The target is a metalloregulator ArsR/SmtB family transcription factor from Pseudomonadota.

Target sequence: MEINTYSSSSTLSDAVQMLAALAQEIRLSIFRLLVQTGPEGLPAGQIAQTLSIAASTLSFHLAHLSKAGLIKAHSSGRQIIYSPNFSRMQLLTDYLLENCCQGKACTATAPKNGFPSTSSTQSKKRPLKTC

Starting minibinder: NLADIRMAIELREFMTDFIRDMEERLRNPEITEEEVEENIAFGEIVLNMLEMMRDEYAETNPELARMAQRYIRIVRRLIRRYKRKLRELRRAAQ

Predicted complex (target, then binder):
Amino acid sequence: MEINTYSSSSTLSDAVQMLAALAQEIRLSIFRLLVQTGPEGLPAGQIAQTLSIAASTLSFHLAHLSKAGLIKAHSSGRQIIYSPNFSRMQLLTDYLLENCCQGKACTATAPKNGFPSTSSTQSKKRPLKTC
Amino acid sequence: NLADIRMAIELREFMTDFIRDMEERLRNPEITEEEVEENIAFGEIVLNMLEMMRDEYAETNPELARMAQRYIRIVRRLIRRYKRKLRELRRAAQ
Repeated sequence: MEINTYSSSSTLSDAVQMLAALAQEIRLSIFRLLVQTGPEGLPAGQIAQTLSIAASTLSFHLAHLSKAGLIKAHSSGRQIIYSPNFSRMQLLTDYLLENCCQGKACTATAPKNGFPSTSSTQSKKRPLKTC
Repeated sequence: NLADIRMAIELREFMTDFIRDMEERLRNPEITEEEVEENIAFGEIVLNMLEMMRDEYAETNPELARMAQRYIRIVRRLIRRYKRKLRELRRAAQ
């Protein structure tokens, strides 16, 4: 099953769209800021201020992220609040890791002199199938 | 200038995909109320972007500002179609 032509072609296209949207420094910075903020999100003015980006530049990148489904927007009074679309990011990670190591557990060994920067390694070892 | 030409190309590519995808989703007979609401919010993001571009380029590149204005009219029509669909779905659920 090297290609799954009848179920994954739209999933592949979705993954490509999401990756293309994130493959730009400003858009990746916006997305990471919103993920770190969490589901309550941020208004555009605060995003622009935090990242030191002109408002017009930010608006174009927000539209790109929204087109890929990576962020959501909600009105709150006179403001638009932007937040990450966590379920879409989960779909991307699930797709990228689908059928990892032919269904077998992968043992990725960190370099011995590197940080084991994964304090949540235990909690994330198994999510590949359950997510 | 080259920067403005590149922006016009990127805007056209973005908008071509946006319009096609929005129209395709609206034709989906199984579209949900939640999906319609999400696409309205997305349309408002794109509309705001276009309005900012039109105003920014109004004096320095009137051709690009006119291009943005044409897309504004299209996006406003799309948003109205989605809002009508939202009302239809809400009535059917009652």

Every structure here is modelled, and every effect on binding comes from a computed interface score rather than an experiment.

## Trial 1: Methionine at 14

The binder swap F14->M is predicted to impair binding severely. In the starting design, which is the first baseline, F14 extends from helix 1 to rest against target A63, H64 and K67. With methionine there, the binder cannot be placed reliably. Both side chains are hydrophobic, so the ring's rigid, flat shape probably matters.

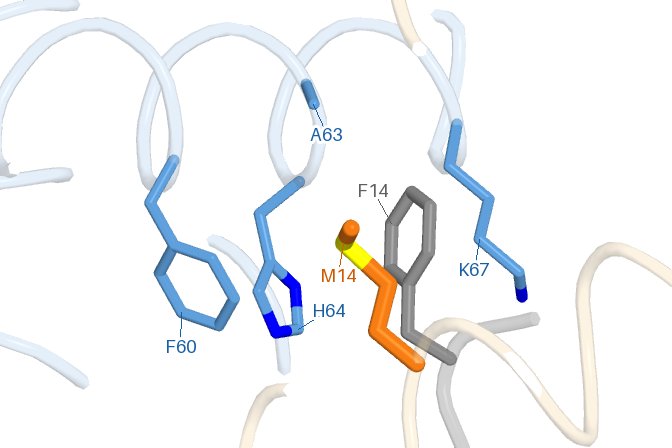
F14->M, with the old side chain in gray, the new one in orange, and target F60, A63, H64 and K67 in blue. Dashes in these pictures mark polar contacts in a single prediction; the text follows the consensus of the predictions, so the two can differ.

## Trial 2: Positions 30 and 39

Together, E30->D and N39->H leave predicted binding essentially unchanged. Binder position 30 lies in a loop and 39 in helix 2, and neither keeps a contact with the target before or after, which likely explains the indifference. The swaps are not kept.

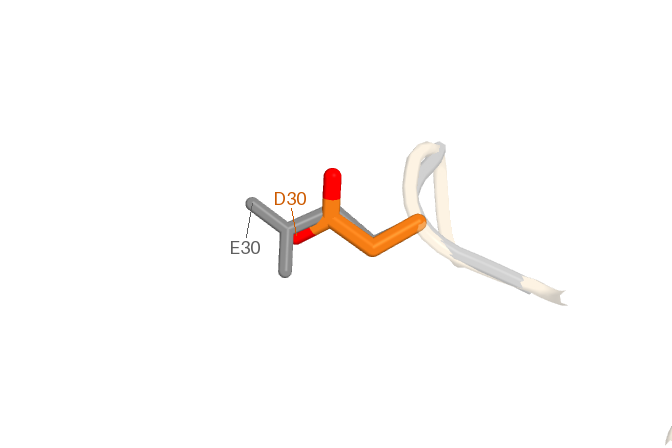
E30->D, with the old binder laid onto the new pose and no target residue near enough to draw.

## Trial 3: Asparagine at 14 and 49

The predicted effect of F14->N with M49->N is strongly negative. Binder M49, on helix 2, covers target S59, F60 and A63, next to the patch under binder F14. Two short amides plausibly cannot replace that nonpolar cover, and no dependable complex emerges.

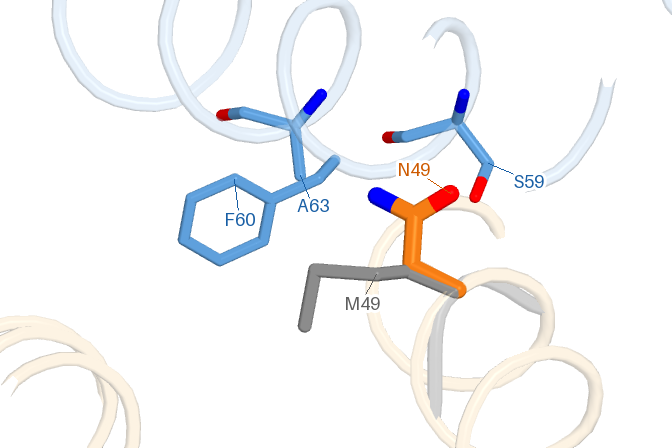
M49->N laid onto the baseline pose, beside target S59, F60 and A63.

## Trial 4: Three swaps along helix 2

With E38->Q, F42->W and M49->F, predicted binding is much weaker. Binder E38 has no stable partner on the target, whereas F42 lies against target S66 and K67. Bulkier rings at binder 42 and 49 may crowd the target helix, but the variant's pose is too uncertain to show this.

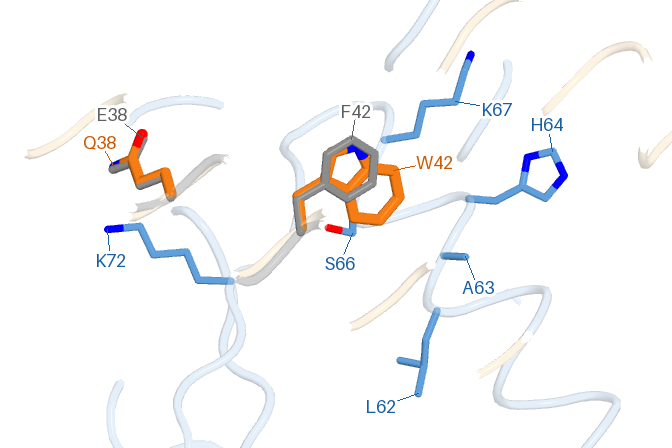
F42->W and E38->Q on the baseline pose, with target L62, A63, H64, S66, K67 and K72.

## Trial 5: Positions 10, 14 and 52

The combination E10->Q, F14->Y and M52->R is far inferior by the score. In the baseline, binder E10 grazes target F60 and binder M52 leans on target A55. Tyrosine keeps the ring at 14 but adds a hydroxyl, while arginine brings charge toward a small nonpolar contact. Either could explain why the binder finds no clear placement.

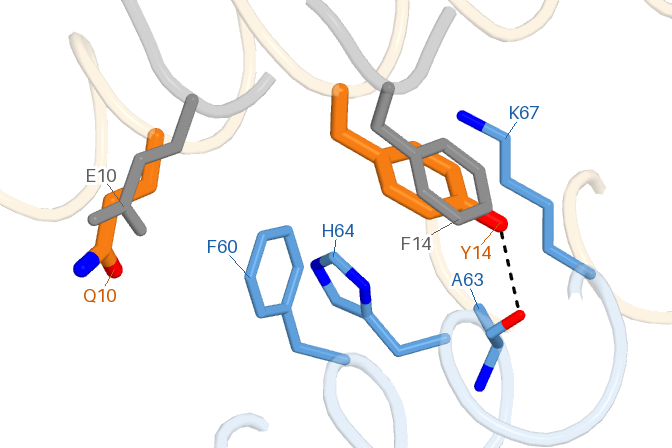
F14->Y and E10->Q near target F60, A63, H64 and K67.

## Trial 6: Glutamate at 49

On its own, M49->E is predicted to destabilize the complex greatly. Methionine's fit against target S59, F60 and A63 gives way to an unresolved pose. The likely cost is stripping water from a carboxylate at a patch with no positive charge to compensate.

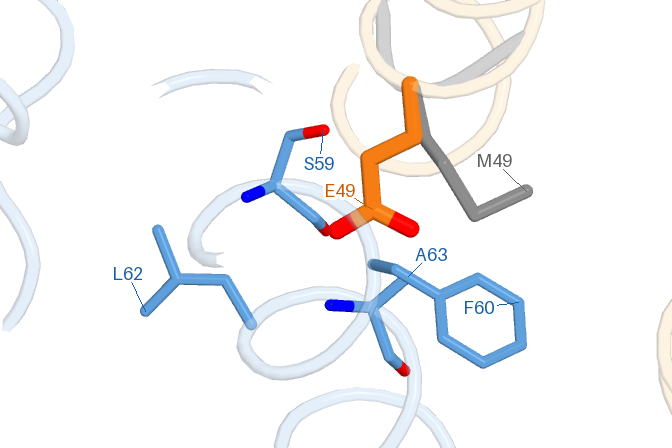
M49->E superimposed on the baseline pose, with target S59, F60, L62 and A63.

## Trial 7: Histidine at 49

Predicted binding is far weaker after M49->H, and the binder again lacks a trustworthy position. Histidine is usually neutral, so charge is probably not the only concern here. The surface around target F60 and A63 seems to suit a flexible nonpolar chain better than a stiff polar ring.

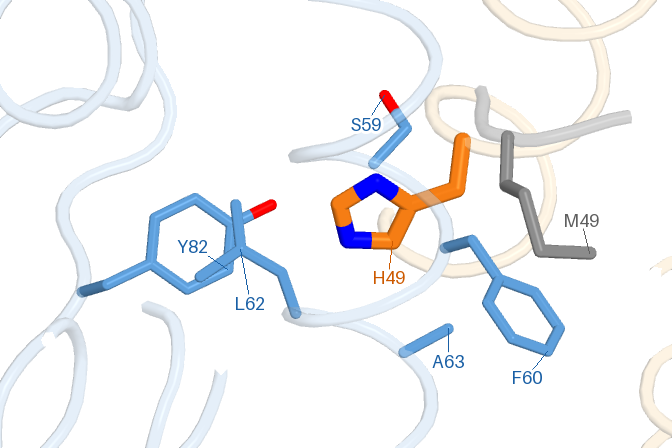
M49->H among target S59, F60, L62, A63 and Y82.

## Trial 8: Three glutamates

Swapping E10->L, E38->F and E56->M has a large negative predicted effect. Of these binder residues, only E56 makes a definite baseline contact, a hydrogen bond to target S56 that methionine is poorly equipped to replace. That loss may contribute, though three swaps and no credible pose leave the cause open.

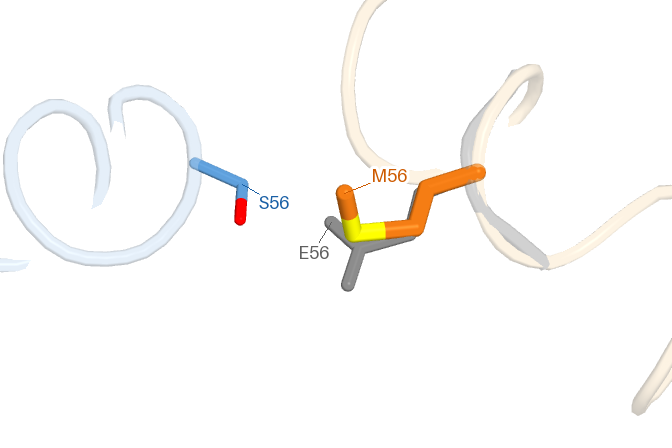
E56->M placed on the baseline pose, next to target S56.

## Trial 9: Positions 14, 41 and 49

F14->H, A41->G and M49->G are jointly predicted to impair binding heavily. Binder A41 only skims target A73, but the other two swaps remove nonpolar cover around target A63. Two glycines may also loosen the binder's second helix. No well-defined complex is modelled.

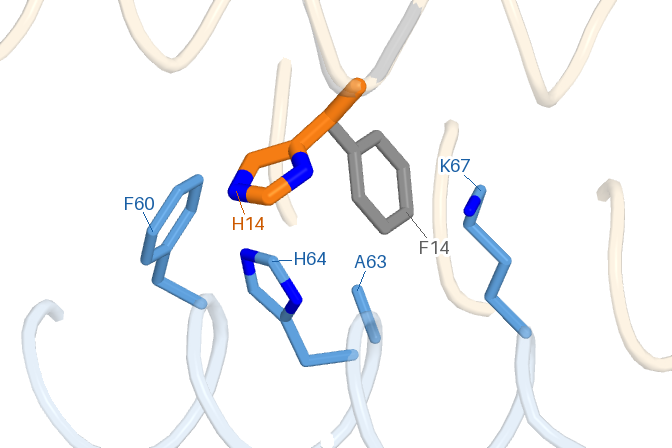
F14->H overlaid on the baseline pose, with target F60, A63, H64 and K67.

## Trial 10: Positions 10, 42 and 48

By the score, the variant carrying E10->M, F42->L and N48->L is greatly inferior. It replaces the binder ring beside target S66 and K67, along with two polar residues that lightly brush target F60 and S59. Its placement is unreliable, and the old contacts do not reveal which swap is responsible.

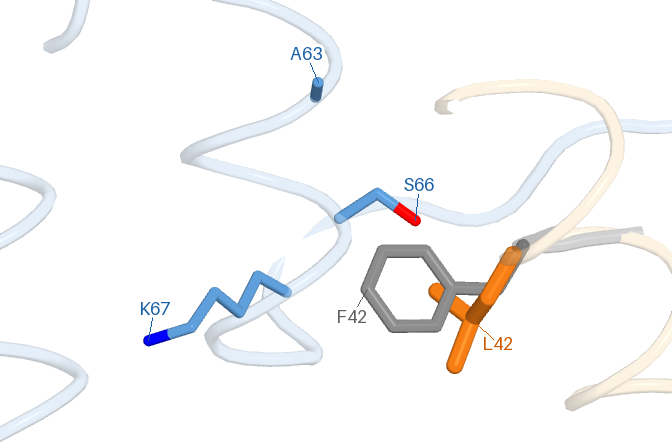
F42->L set onto the baseline pose, near target A63, S66 and K67.

## Trial 11: Glycine at 14

F14->G makes predicted binding much weaker. No side chain remains to meet target A63, H64 and K67, and the pose becomes uncertain. Glycine can also weaken a helix, but the result with helix-friendly methionine points to the missing ring as the shared problem.

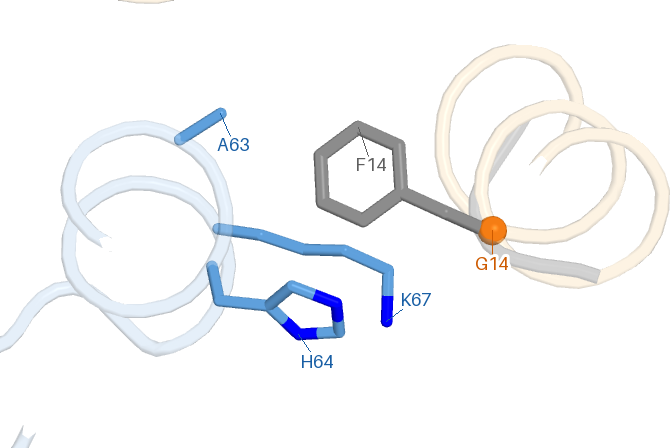
F14->G on the baseline pose, facing target A63, H64 and K67.

## Trial 12: Positions 14, 46 and 52

The set F14->A, V46->M and M52->E is predicted to destabilize the complex severely. It removes the ring at 14, lengthens a binder residue that just reaches target A63, and puts an acid near target A55. No convincing pose remains. Losing F14 could be enough, so little can be inferred about the other two swaps.

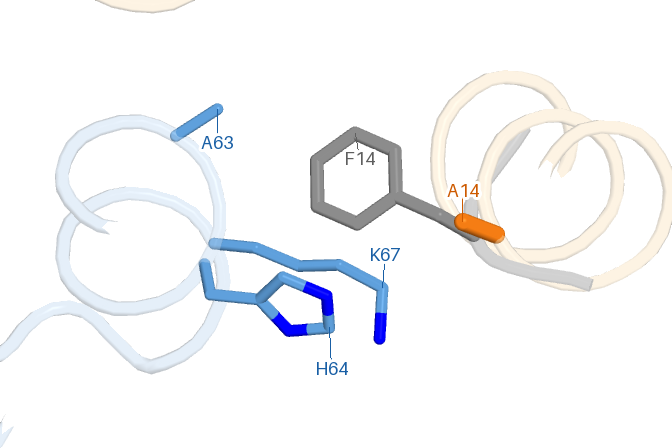
F14->A laid over the baseline pose, with target A63, H64 and K67.

## Trial 13: Three acidic positions

For D17->R, E38->S and E56->K, the predicted effect is sharply negative. Binder D17 forms a salt bridge with target K67, which arginine would be expected to repel. Lysine at binder 56 also cannot accept a hydrogen bond from target S56. Both explanations are plausible, but there is no reliable model to confirm either.

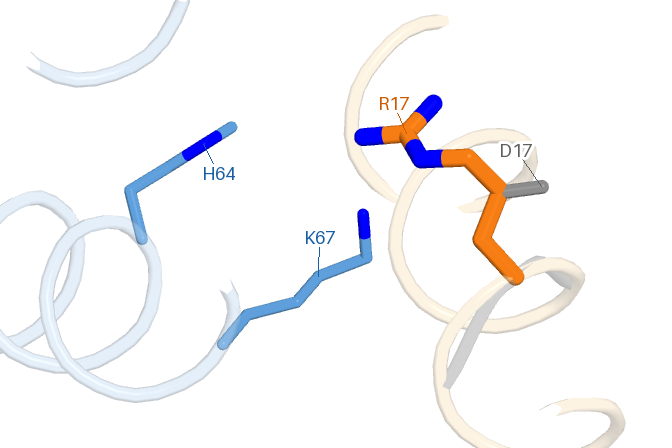
D17->R mapped onto the baseline pose, beside target H64 and K67.

## Trial 14: Positions 41, 52 and 53

With A41->M, M52->Q and M53->F, predicted binding is much stronger, and all three swaps enter the baseline. The pose shifts. Where alanine hardly reached target A73, binder M41 now lies against both A73 and H74. Binder Q52 keeps the contact with target A55, adds one with S56 and hydrogen-bonds to S59. Binder F53 meets target F60, whereas the old methionine had no lasting contact.

Each change looks chemically apt: a longer chain reaches the target strand, an amide sits among serines, and one aromatic ring meets another. This trial cannot divide the credit among them.

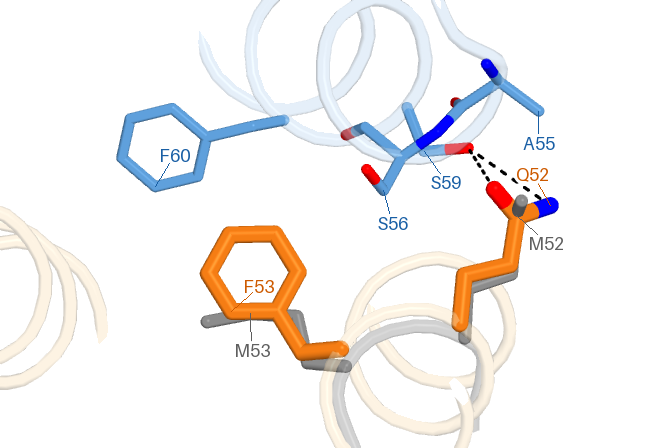
M52->Q and M53->F with target A55, S56, S59 and F60.

## Trial 15: Positions 42 and 49

Against the new baseline, F42->L with M49->E is far inferior by the score. Binder L42 still touches target S66 and K67. Binder E49 stays against target S59 and F60, and adds hydrogen bonds to the backbone of F60 and A63.

The pose moves, bringing binder L11 and L50 onto target F60 and passing the salt bridge with target K67 from binder D17 to D21. Binder F14 loses target K67, and binder Q52 loses its bond to target S59. Given trial 6, burying glutamate is the likelier cause, and the added contacts apparently do not pay for it.

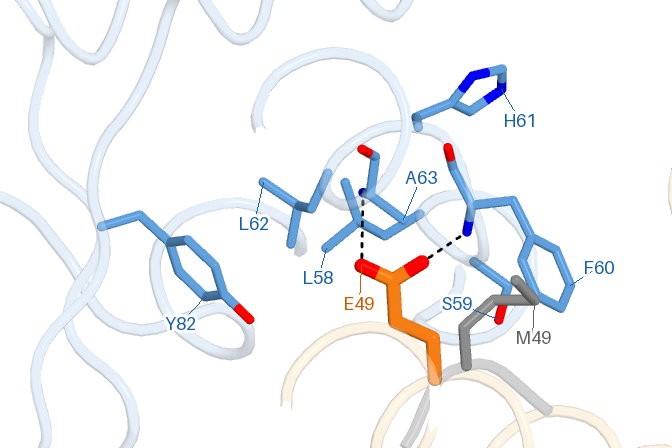
M49->E with target L58, S59, F60, H61, L62, A63 and Y82.

## Trial 16: Aromatics at 10 and 38

E10->W and E38->Y together are predicted to impair binding greatly. In this baseline, binder E10 rests on target F60, while binder E38 has only a glancing contact with target M1, E2 and I3. The variant has no settled pose. The large rings may not fit, or the lost negative charges may matter.

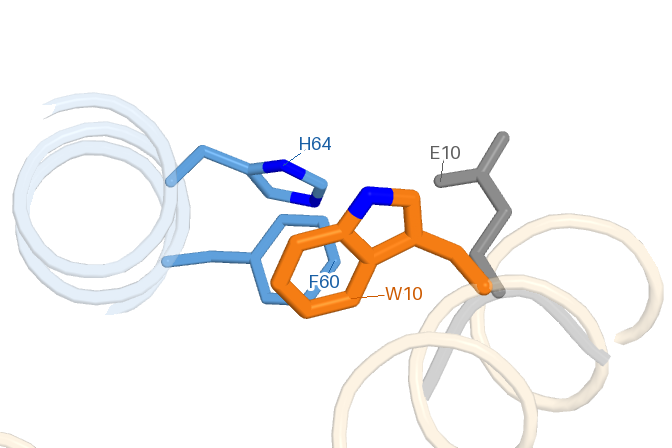
E10->W superimposed on the baseline pose, near target F60 and H64.

## Trial 17: Aspartate at 53

The single swap F53->D has a strongly negative predicted effect. The ring's contact with target F60 disappears, and the short aspartate scarcely reaches target S56. This supports a role for nonpolar bulk at binder 53, although the harm could come from the added charge as well as the lost ring.

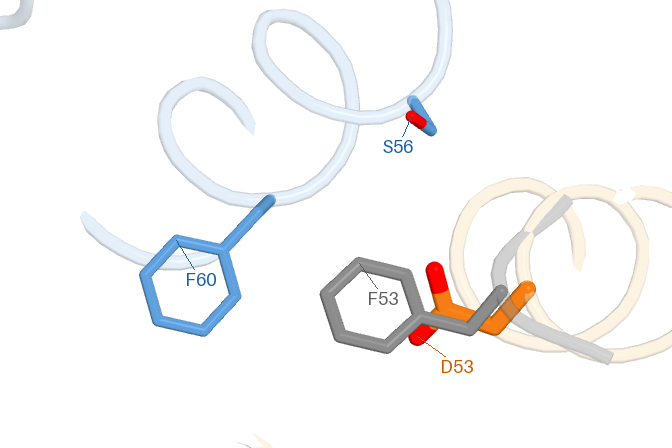
F53->D beside target S56 and F60.

## Trial 18: Valine at 45

I45->V is predicted to improve binding and joins the baseline. Valine, one carbon smaller, keeps this helix 2 position against target A63 and Y82. Elsewhere, the hydrogen bond from binder Q52 to target S59 is lost, suggesting that it is dispensable. The smaller side chain may ease a tight fit, but the contacts do not explain the gain.

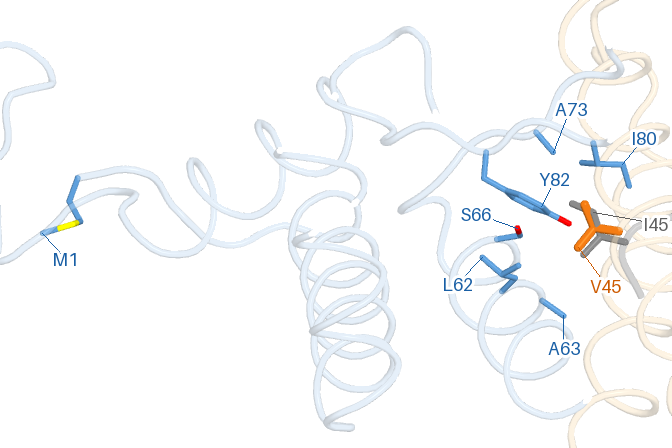
I45->V with target M1, L62, A63, S66, A73, I80 and Y82.

## Trial 19: Positions 33 and 42

The pair E33->I and F42->L is predicted to stabilize the complex, and both swaps are kept. Binder position 33 has no persistent target contact in either form, and leucine at 42 preserves the contacts with target S66 and K67. Binder F18 now settles against target K67, whose salt bridge passes from binder D17 to D21.

A smaller residue at 42 may permit this rearrangement, though its effect is not isolated. F42->L also appears in trials 10 and 15, so those losses probably reflect the accompanying swaps or the different baselines.

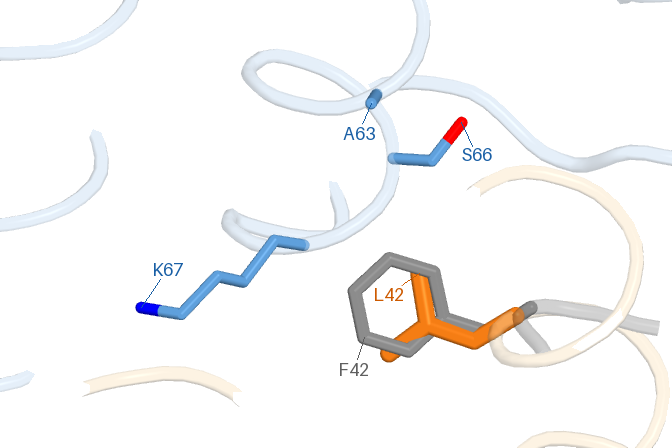
F42->L against target A63, S66 and K67.

## What the target wants

The best design comes from trial 19 and is far superior to the start by the score, with a confidently modelled interface. It carries E33->I, A41->M, F42->L, I45->V, M52->Q and M53->F.

Final sequence: NLADIRMAIELREFMTDFIRDMEERLRNPEITIEEVEENIMLGEVVLNMLEQFRDEYAETNPELARMAQRYIRIVRRLIRRYKRKLRELRRAAQ

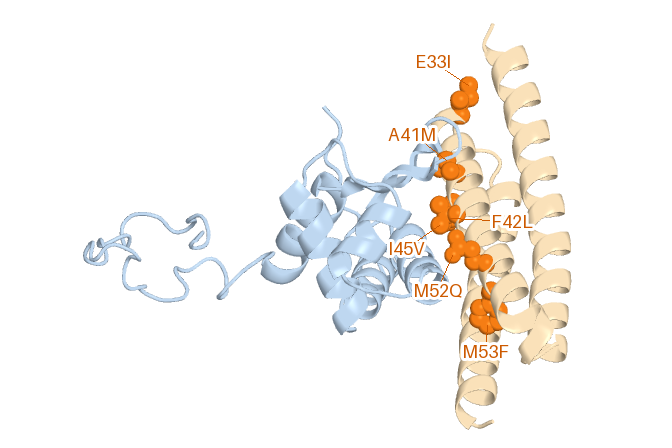
The whole final complex, with the target in pale blue, the binder in pale orange and side chains that differ from the start as orange spheres.

The predictions favor nonpolar cover over the target helix from S59 to K67. At its center, binder F14 lays a ring across target F60, A63, H64 and K67, and binder M49 fits a flexible chain against target S59, F60 and A63. Alongside them, moderate aliphatic side chains suit binder 42 and 45, with leucine at target S66 and K67 and valine at target A63 and Y82. Binder M41 extends the interface to target strand residues A73, H74 and I80. Binder N48 also meets target I80, and binder E10 lies on target F60. Phenylalanine is strongly preferred to aspartate at binder 53, although neither F53 nor Q52 is among the final model's steady contacts.

At the edges, the favored design offers target K67 an acid, binder D21, and target S56 a hydrogen-bond acceptor, binder E56. Neither is tested alone.

The predictions argue most directly against removing the ring at binder 14, placing a charged or polar residue at 49, or putting an acid at 53. Evidence from combined swaps also disfavors reversing the charges at 17 and 56, or adding large rings at 10 and 38.